Researcher: The target is a phage protein from Bacillaceae: MNEIFTDYGIAIHEKDGRYFYTTDSGWFVSRDVTFEITKAEAEKAQLNAQEAYIILMKYERLGKYKF

The starting binder is an antibody Fv: VH: QVQLLQSGAELVRPGSSVKISCKASGYTFTDHIMHWVKQRPGQGLEWIGQIIPENGETHYNGNFRDKATLTADKSSSTAYMHLSSLTSEDSAVYFCARQAQLMMLFLYWGQGTLVTVSA VL: DIQMTQSPASLSVSVGETVTITCRASENINNQLIWYQQKQGKSPQLLVYAASVLYDGVPSRFSGSGSGTQYSLKINSLQSEDFGSYYCQHPYKGSTTFGAGTKLEIK

Folding the sequences together gives this model.
């Protein structure tokens, strides 16, 4: 995967036109989690911390990520 | 609906111990870190510690390391906090709070358990 | 450990007024700041995360702002249901620190 952005505690990666969001979930000893997002979401997450964390809350609310 | 239901109020004597329960429902218990928070009457919130229910690992606020012991029972989806060597300083409302899965914030809180330590 | 200094400790205000509560961190926390509201006799409820993002269902009269070590929660046109206590929080690797709280009383 290619890291295309990292700031305010998150990172965005790209592979073969697919986009992935990585963040510290707060699980024991700064456990990172990574999940797929849309291209539009990847673009928004790079604008500022507020947009990035709105996206993160969307995925939290969906509840479909398993650790 | 996510719910955290705590055990009822406790009236206990100094020097004794108490075990508070927090029963989780409406989500997969092992998918979220559980935290405990103390609130003395008329005072603010003080973080006690956390437990990872999947494997039982704990981390404590240093002020509580010799006071609180956190455990979790996966089969009953219940977290526990044991408080030992009780003094009047331990009289408080105690909350359990579920951490978000993807973020370090508390989305859901139990209703609180009042512990009163009285001679 | 990061210390959170919250002010004022209490504030007496009338419905319709604008209130600002501040929270100062002992070091840069890079907008990793959360605000909770606790109404009398109730559990805390999430209001704001990431310093400025309102949680679902929180009225737009609430706003969070700040950066670095200085953060604020503002309540425009205070309503009677807004009284209670407000706490800032900075989560830290497997632990967390709350501000001492601000008690908001209706004058």
């Amino acid at each position: 995967m290619n890291e295309i952005f990292t700031d305010y505690g998150i990172a965005i990666h790209e592979k073969d036109g697919r986009y992935f969001y990585t963040t510290d979930s707060g699980w024991f000893v700064s456990r990172d989690v990574t999940f797929e997002i849309t291209k539009a979401e990847a673009e928004k997450a790079q604008l500022n911390a507020q947009e990035a964390y709105i996206i993160l809350m969307k995925y939290e609310r969906l509840g479909k990520y398993k650790f | 609906q996510v719910q955290l239901l705590q055990s009822g109020a406790e009236l206990v004597r100094p020097g004794s111990s108490v075990k508070i329960s927090c029963k989780a429902s409406g989500y997969t218990f092992t998918d979220h870190i559980m935290h405990w928070v103390k609130q003395r009457p008329g005072q603010g919130l003080e973080w006690i510690g956390q437990i990872i229910p999947e494997n039982g690992e704990t981390h404590y606020n240093g002020n509580f390391r010799d006071k609180a012991t956190l455990t979790a029972d996966k089969s009953s989806s219940t977290a526990y906090m044991h408080l030992s060597s009780l003094t009047s300083e331990d009289s408080a409302v105690y909350f359990c709070a579920r951490q978000a899965q993807l973020m370090m914030l508390f989305l859901y809180w139990g209703q609180g358990t009042l512990v009163t330590v009285s001679a | 450990d990061i210390q959170m200094t919250q002010s004022p400790a209490s504030l007496s205000v009338s419905v319709g007024e604008t209130v600002t509560i501040t929270c100062r961190a002992s070091e840069n926390i890079n907008n990793q700041l959360i605000w909770y509201q606790q109404k009398q006799g109730k559990s805390p409820q999430l209001l704001v995360y990431a310093a400025s993002v309102l949680y679902d269902g929180v009225p737009s009269r609430f706003s969070g702002s700040g950066s670095g070590t200085q953060y604020s929660l503002k309540i425009n046109s205070l309503q009677s249901e807004d009284f209670g206590s407000y706490y800032c929080q900075h989560p830290y690797k497997g632990s967390t620190t709350f501000g001492a709280g601000t008690k908001l009383e209706i004058k």

Where do they meet?

Modeller: Heavy CDR3 lies against target residues 25 to 27 and the helix carrying Leu56, Met57 and Glu60. Heavy CDR2 covers target Trp27 and Phe28, while light CDR2 follows the helix. All structures and binding changes here are computational predictions, not observations. Numbering is sequential along each chain, and binder residues are marked heavy or light.

Researcher: After heavy p.Arg98Trp and light p.Asp56Tyr, how well does it bind?

Modeller: Probably about as well as before, so the start remains the current lead. Light 56 trades a salt bridge with target Arg61 for packing against it, perhaps an even exchange. Either residue at heavy 98 only grazes target Glu60.

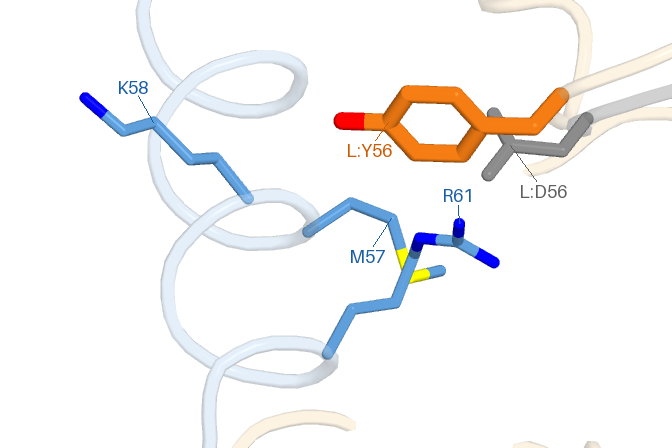
Light p.Asp56Tyr, old side chain gray and new orange, with target Met57, Lys58 and Arg61 in blue. Each close-up shows one of several predicted models, with close polar atoms joined by dashes; the text follows the consensus of the predictions, so the two can differ.

Researcher: How does light p.Asn31Tyr compare?

Modeller: It is predicted to bind better and becomes the current lead. The asparagine has no stable partner, whereas the tyrosine rests on target Ala49, plausibly because its ring reaches that small nonpolar surface. Light Asn30 also gains a hydrogen bond to target Asp7.

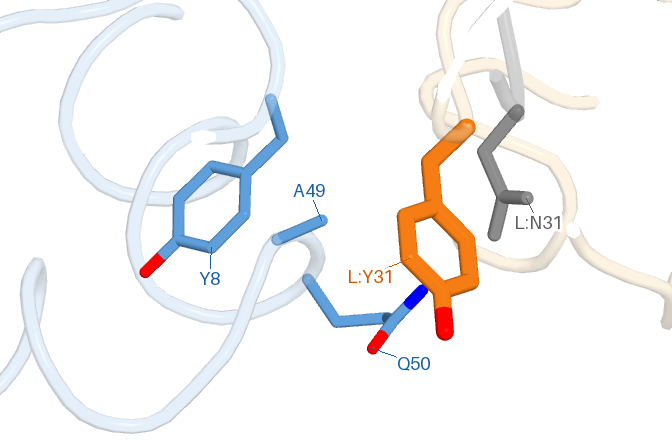
Light p.Asn31Tyr with target Tyr8, Ala49 and Gln50.

Researcher: Consider heavy p.Ala100Ser with heavy p.Met104Lys.

Modeller: The pair raises predicted binding and is carried forward. Heavy Met104 meets only target Gly26; lysine lies along target Asp24 through Trp27 and forms a salt bridge with Asp24. Heavy 100 stays against target Glu60. The charge pairing looks helpful, but this round cannot separate the edits.

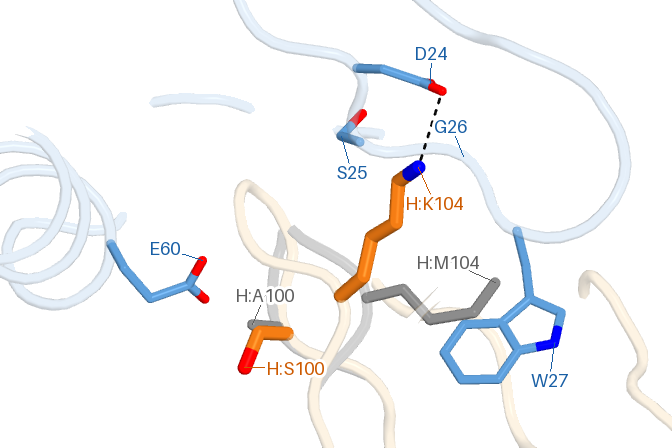
Heavy p.Met104Lys and p.Ala100Ser with target Asp24 through Trp27 and Glu60.

Researcher: What follows heavy p.Leu102Phe and light p.Tyr55Arg?

Modeller: Predicted binding is much weaker, so both are dropped. Heavy Leu102 sits among target Val33, Phe35, Leu56, Tyr59 and Tyr65. Phenylalanine keeps those neighbours but loses the backbone hydrogen bond to target Glu60, perhaps because its bulk shifts the loop. Light Arg55 gives up the tyrosine's contact with target Met57. Either loss could matter.

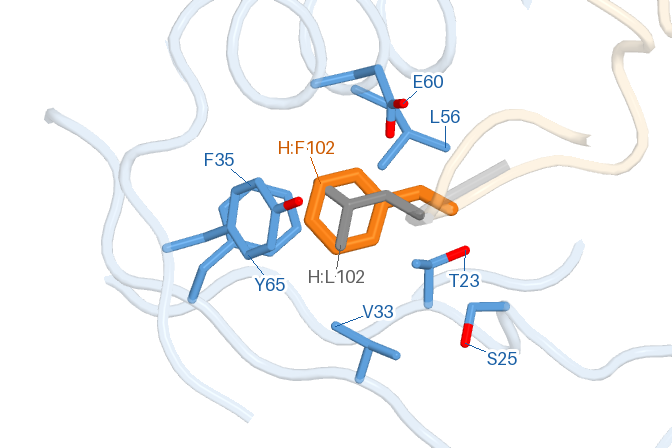
Heavy p.Leu102Phe with target Val33, Phe35, Leu56, Glu60 and Tyr65.

Researcher: How do heavy p.Ile52Val and light p.Tyr92Arg compare?

Modeller: That design is expected to bind worse than the current lead, which stays. Valine reaches target Trp27, where isoleucine has no lasting contact in the current lead. Light 92 goes from brushing target Trp27 to brushing Asp24, without a salt bridge. These contacts do not explain the decline.

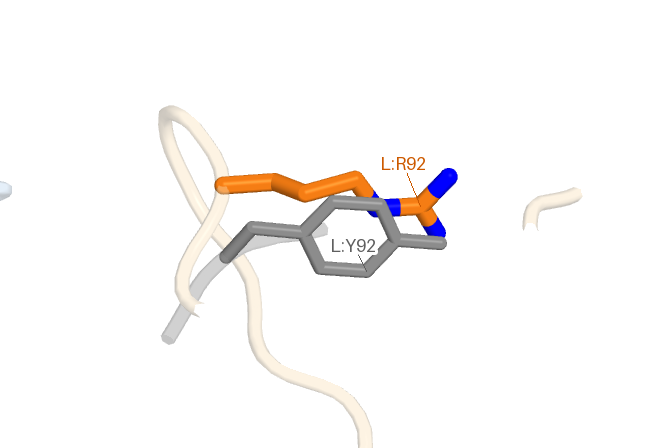
Light p.Tyr92Arg, with no target residue near enough to draw.

Researcher: What does heavy p.Ser100Thr do?

Modeller: It preserves predicted binding, and serine stays. Both small hydroxyl side chains lie against target Glu60, and the added methyl brings no evident advantage.

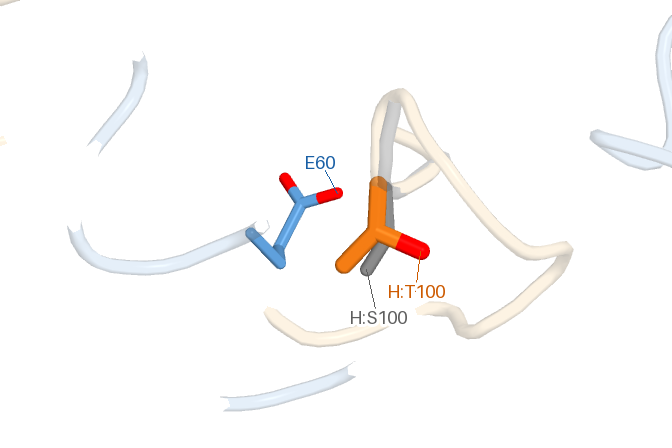
Heavy p.Ser100Thr with target Glu60.

Researcher: And after heavy p.Asp31Ser?

Modeller: Binding is expected to be much as before, so the edit is left out. The aspartate's starting salt bridge to target Lys66 is already absent in the current lead, and serine finds no regular partner either.

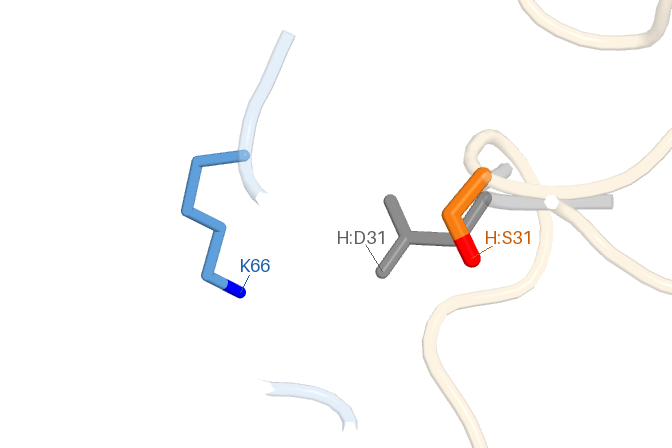
Heavy p.Asp31Ser with target Lys66.

Researcher: How does light p.Tyr31Val compare?

Modeller: It binds comparably in the prediction, and tyrosine is retained. Valine only skims target Tyr8 and Ala49, so the ring's firmer contact with Ala49 appears dispensable.

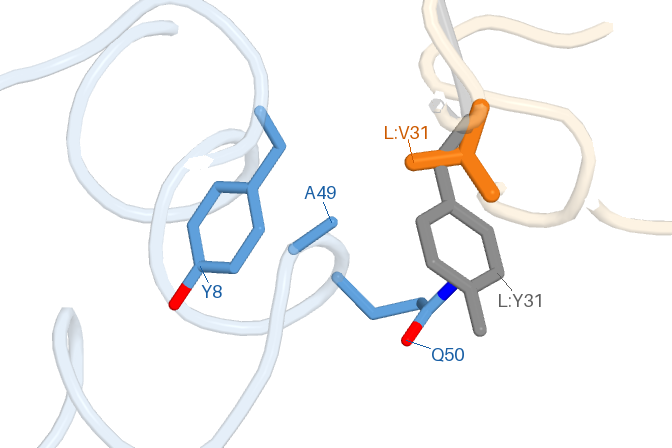
Light p.Tyr31Val with target Tyr8, Ala49 and Gln50.

Researcher: Consider light p.Ser52Ile with light p.Pro91Trp.

Modeller: They lower predicted binding and are discarded. Isoleucine replaces serine's hydrogen bond to target Gln50 with packing against Ala49 and Gln50. Light 91 remains marginal, grazing target Gly26 instead of Trp27. Light-chain contacts with target Asp7 and Tyr8 also vanish, suggesting that the added bulk unsettles this edge.

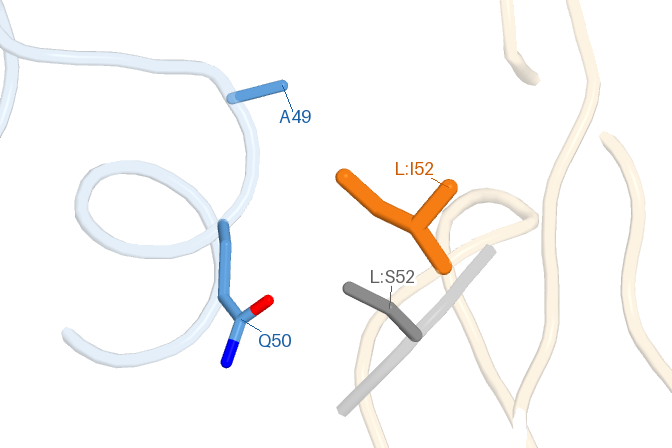
Light p.Ser52Ile with target Ala49 and Gln50.

Researcher: How well does it bind after heavy p.Ser100Ala and light p.Tyr31Met?

Modeller: Less well, by prediction, so neither is kept. The positions still meet target Glu60 and Ala49 respectively. However, light Gln32 leaves target Tyr8, and light Ala50 loses a backbone hydrogen bond to target Gln50. That bond also disappears in neutral rounds, so the cause is unclear.

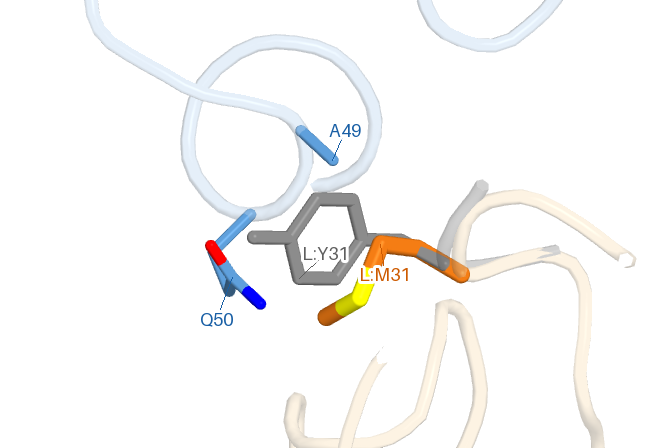
Light p.Tyr31Met with target Ala49 and Gln50.

Researcher: Where does heavy p.Lys104His stand against the current lead?

Modeller: Its computed binding is comparable, and lysine stays. Histidine touches only target Gly26, giving up the Asp24 salt bridge and the broader packing. That cautions against crediting the earlier gain to the bridge alone.

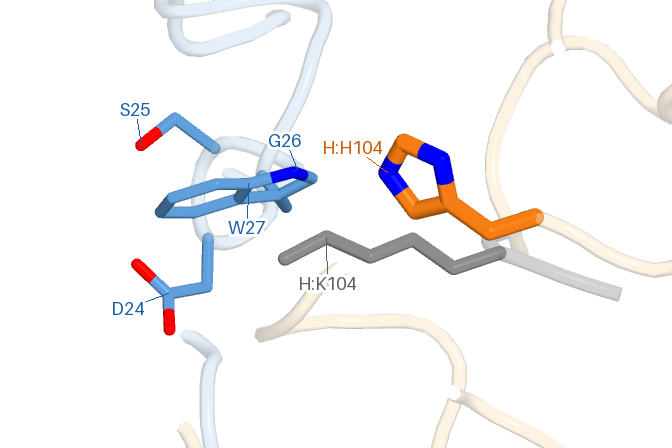
Heavy p.Lys104His with target Asp24 through Trp27.

Researcher: What do heavy p.His32Tyr and heavy p.Ile33Pro do?

Modeller: They raise predicted binding, and both join the current lead. Proline settles against target Phe67, whereas isoleucine by now has no consistent contact. Histidine grazes target Glu60; tyrosine also brushes Gly63 and Phe67. Heavy Gln101 gains contact with target Gly63. Together the edits may fit the target's terminal loop more closely.

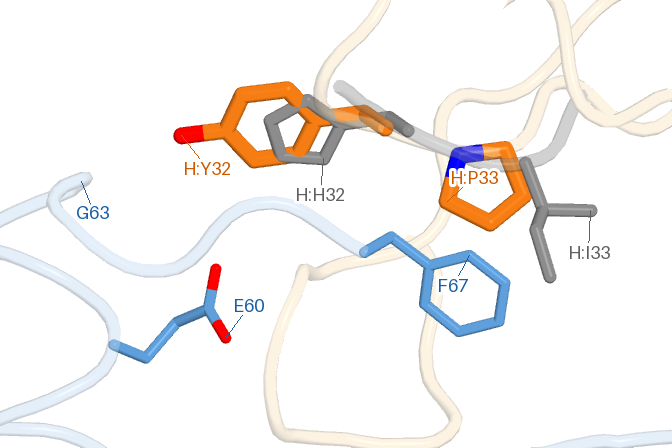
Heavy p.His32Tyr and p.Ile33Pro with target Glu60, Gly63 and Phe67.

Researcher: And after heavy p.Ser100Trp with light p.Lys93Ile?

Modeller: It is expected to bind far less well, and both are rejected. Beforehand, heavy Ser100 lies against target Glu60 and light Lys93 just reaches target Trp27. The variant cannot be placed reliably, so its contacts are unknown. Crowding by tryptophan is only a possibility.

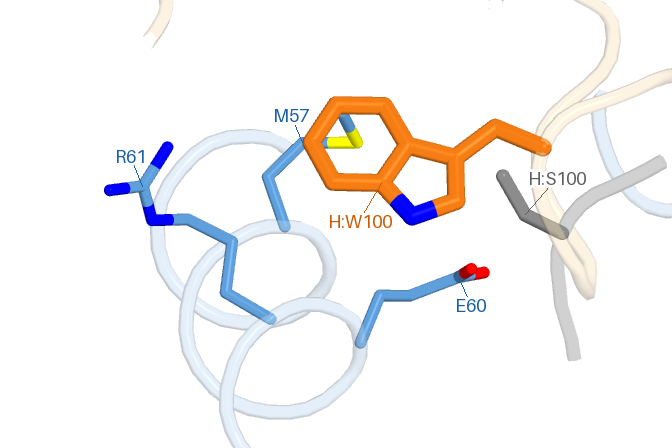
Heavy p.Ser100Trp with target Met57, Glu60 and Arg61.

Researcher: How does heavy p.Gln101Arg compare?

Modeller: It is predicted to bind worse than the current lead, so glutamine stays. Arginine lies against target Trp27, Tyr65 and Phe67, and one backbone hydrogen bond switches from target Arg31 to Trp27. It loses glutamine's contact with target Gly63 and hydrogen bond to the Tyr65 backbone. The shorter, neutral amide probably suits that loop better.

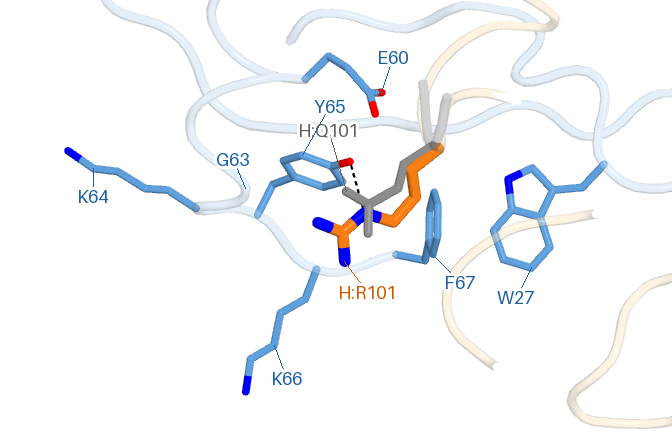
Heavy p.Gln101Arg with target Trp27, Glu60 and Gly63 through Phe67.

Researcher: Consider heavy p.Ser100Ala alone.

Modeller: It preserves modelled binding, leaving the current lead unchanged. Alanine meets target Glu60 as serine does, so the hydroxyl seems unnecessary here.

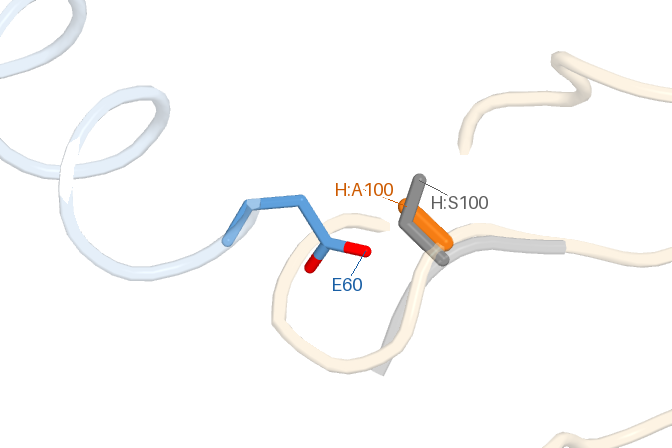
Heavy p.Ser100Ala with target Glu60.

Researcher: How well does it bind after light p.Asn30Asp?

Modeller: About as well as before, by prediction, and asparagine is kept. The hydrogen bond to target Asp7 gives way to two neighbouring negative charges. Aspartate still rests against target Tyr8 and adds a hydrogen bond to its backbone, which may compensate, along with new contacts elsewhere to target Ser25 and Trp27.

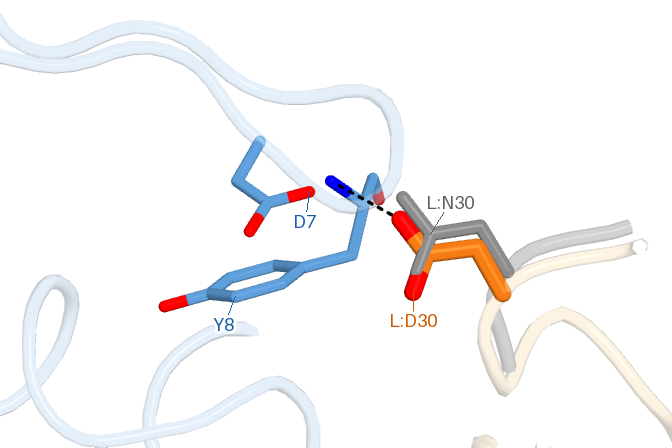
Light p.Asn30Asp with target Asp7 and Tyr8.

Researcher: How does heavy p.Ser100Thr compare on the current lead?

Modeller: It is predicted to bind worse and is dropped. Contact with target Glu60 persists, but light Tyr55 leaves target Met57. The same edit is neutral before heavy 32 and 33 change, so tolerance for a branched side chain may depend on the surrounding loops.

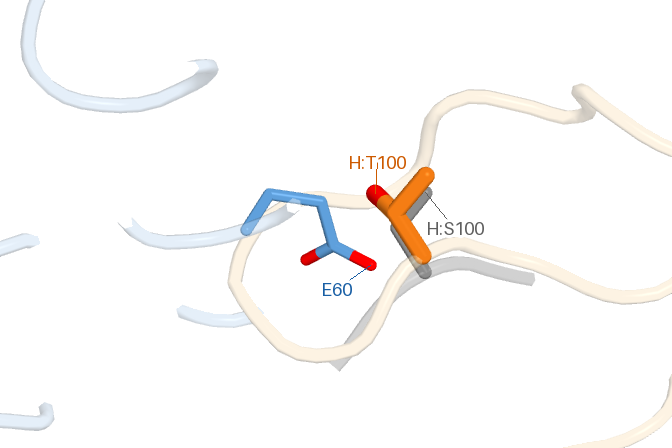
Heavy p.Ser100Thr with target Glu60.

Researcher: Which design comes out best overall?

Modeller: The one carrying light p.Asn31Tyr and heavy p.His32Tyr, p.Ile33Pro, p.Ala100Ser and p.Met104Lys. It is predicted to bind far better than the start, with a confidently modelled interface: VH: QVQLLQSGAELVRPGSSVKISCKASGYTFTDYPMHWVKQRPGQGLEWIGQIIPENGETHYNGNFRDKATLTADKSSSTAYMHLSSLTSEDSAVYFCARQSQLMKLFLYWGQGTLVTVSA VL: DIQMTQSPASLSVSVGETVTITCRASENINYQLIWYQQKQGKSPQLLVYAASVLYDGVPSRFSGSGSGTQYSLKINSLQSEDFGSYYCQHPYKGSTTFGAGTKLEIK

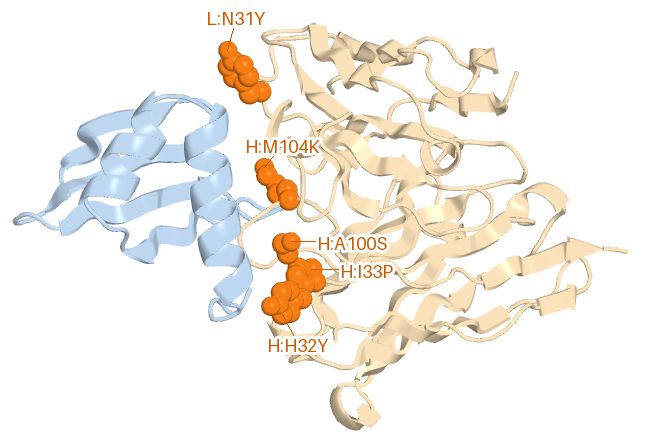
The final complex, with the target pale blue, the binder pale orange and changed side chains as orange spheres.

Researcher: What does this target want from a binder?

Modeller: The predictions favor an interface centred on heavy CDR3: serine or alanine at 100 beside target Glu60, glutamine at 101 bonding to the target backbone, and leucine at 102 in the hydrophobic pocket. Heavy 104 accepts lysine or histidine.

Around that core, they favor heavy Tyr32 and Pro33 together near target Phe67, tyrosine or valine at light 31 near target Ala49, and light Tyr55 against target Met57.

They disfavor arginine at heavy 101 and, in the final setting, threonine at heavy 100. Large aromatics at heavy 100, heavy 102 or light 91, arginine at light 55 or 92, and isoleucine at light 52 also look risky, though each appears only alongside another edit.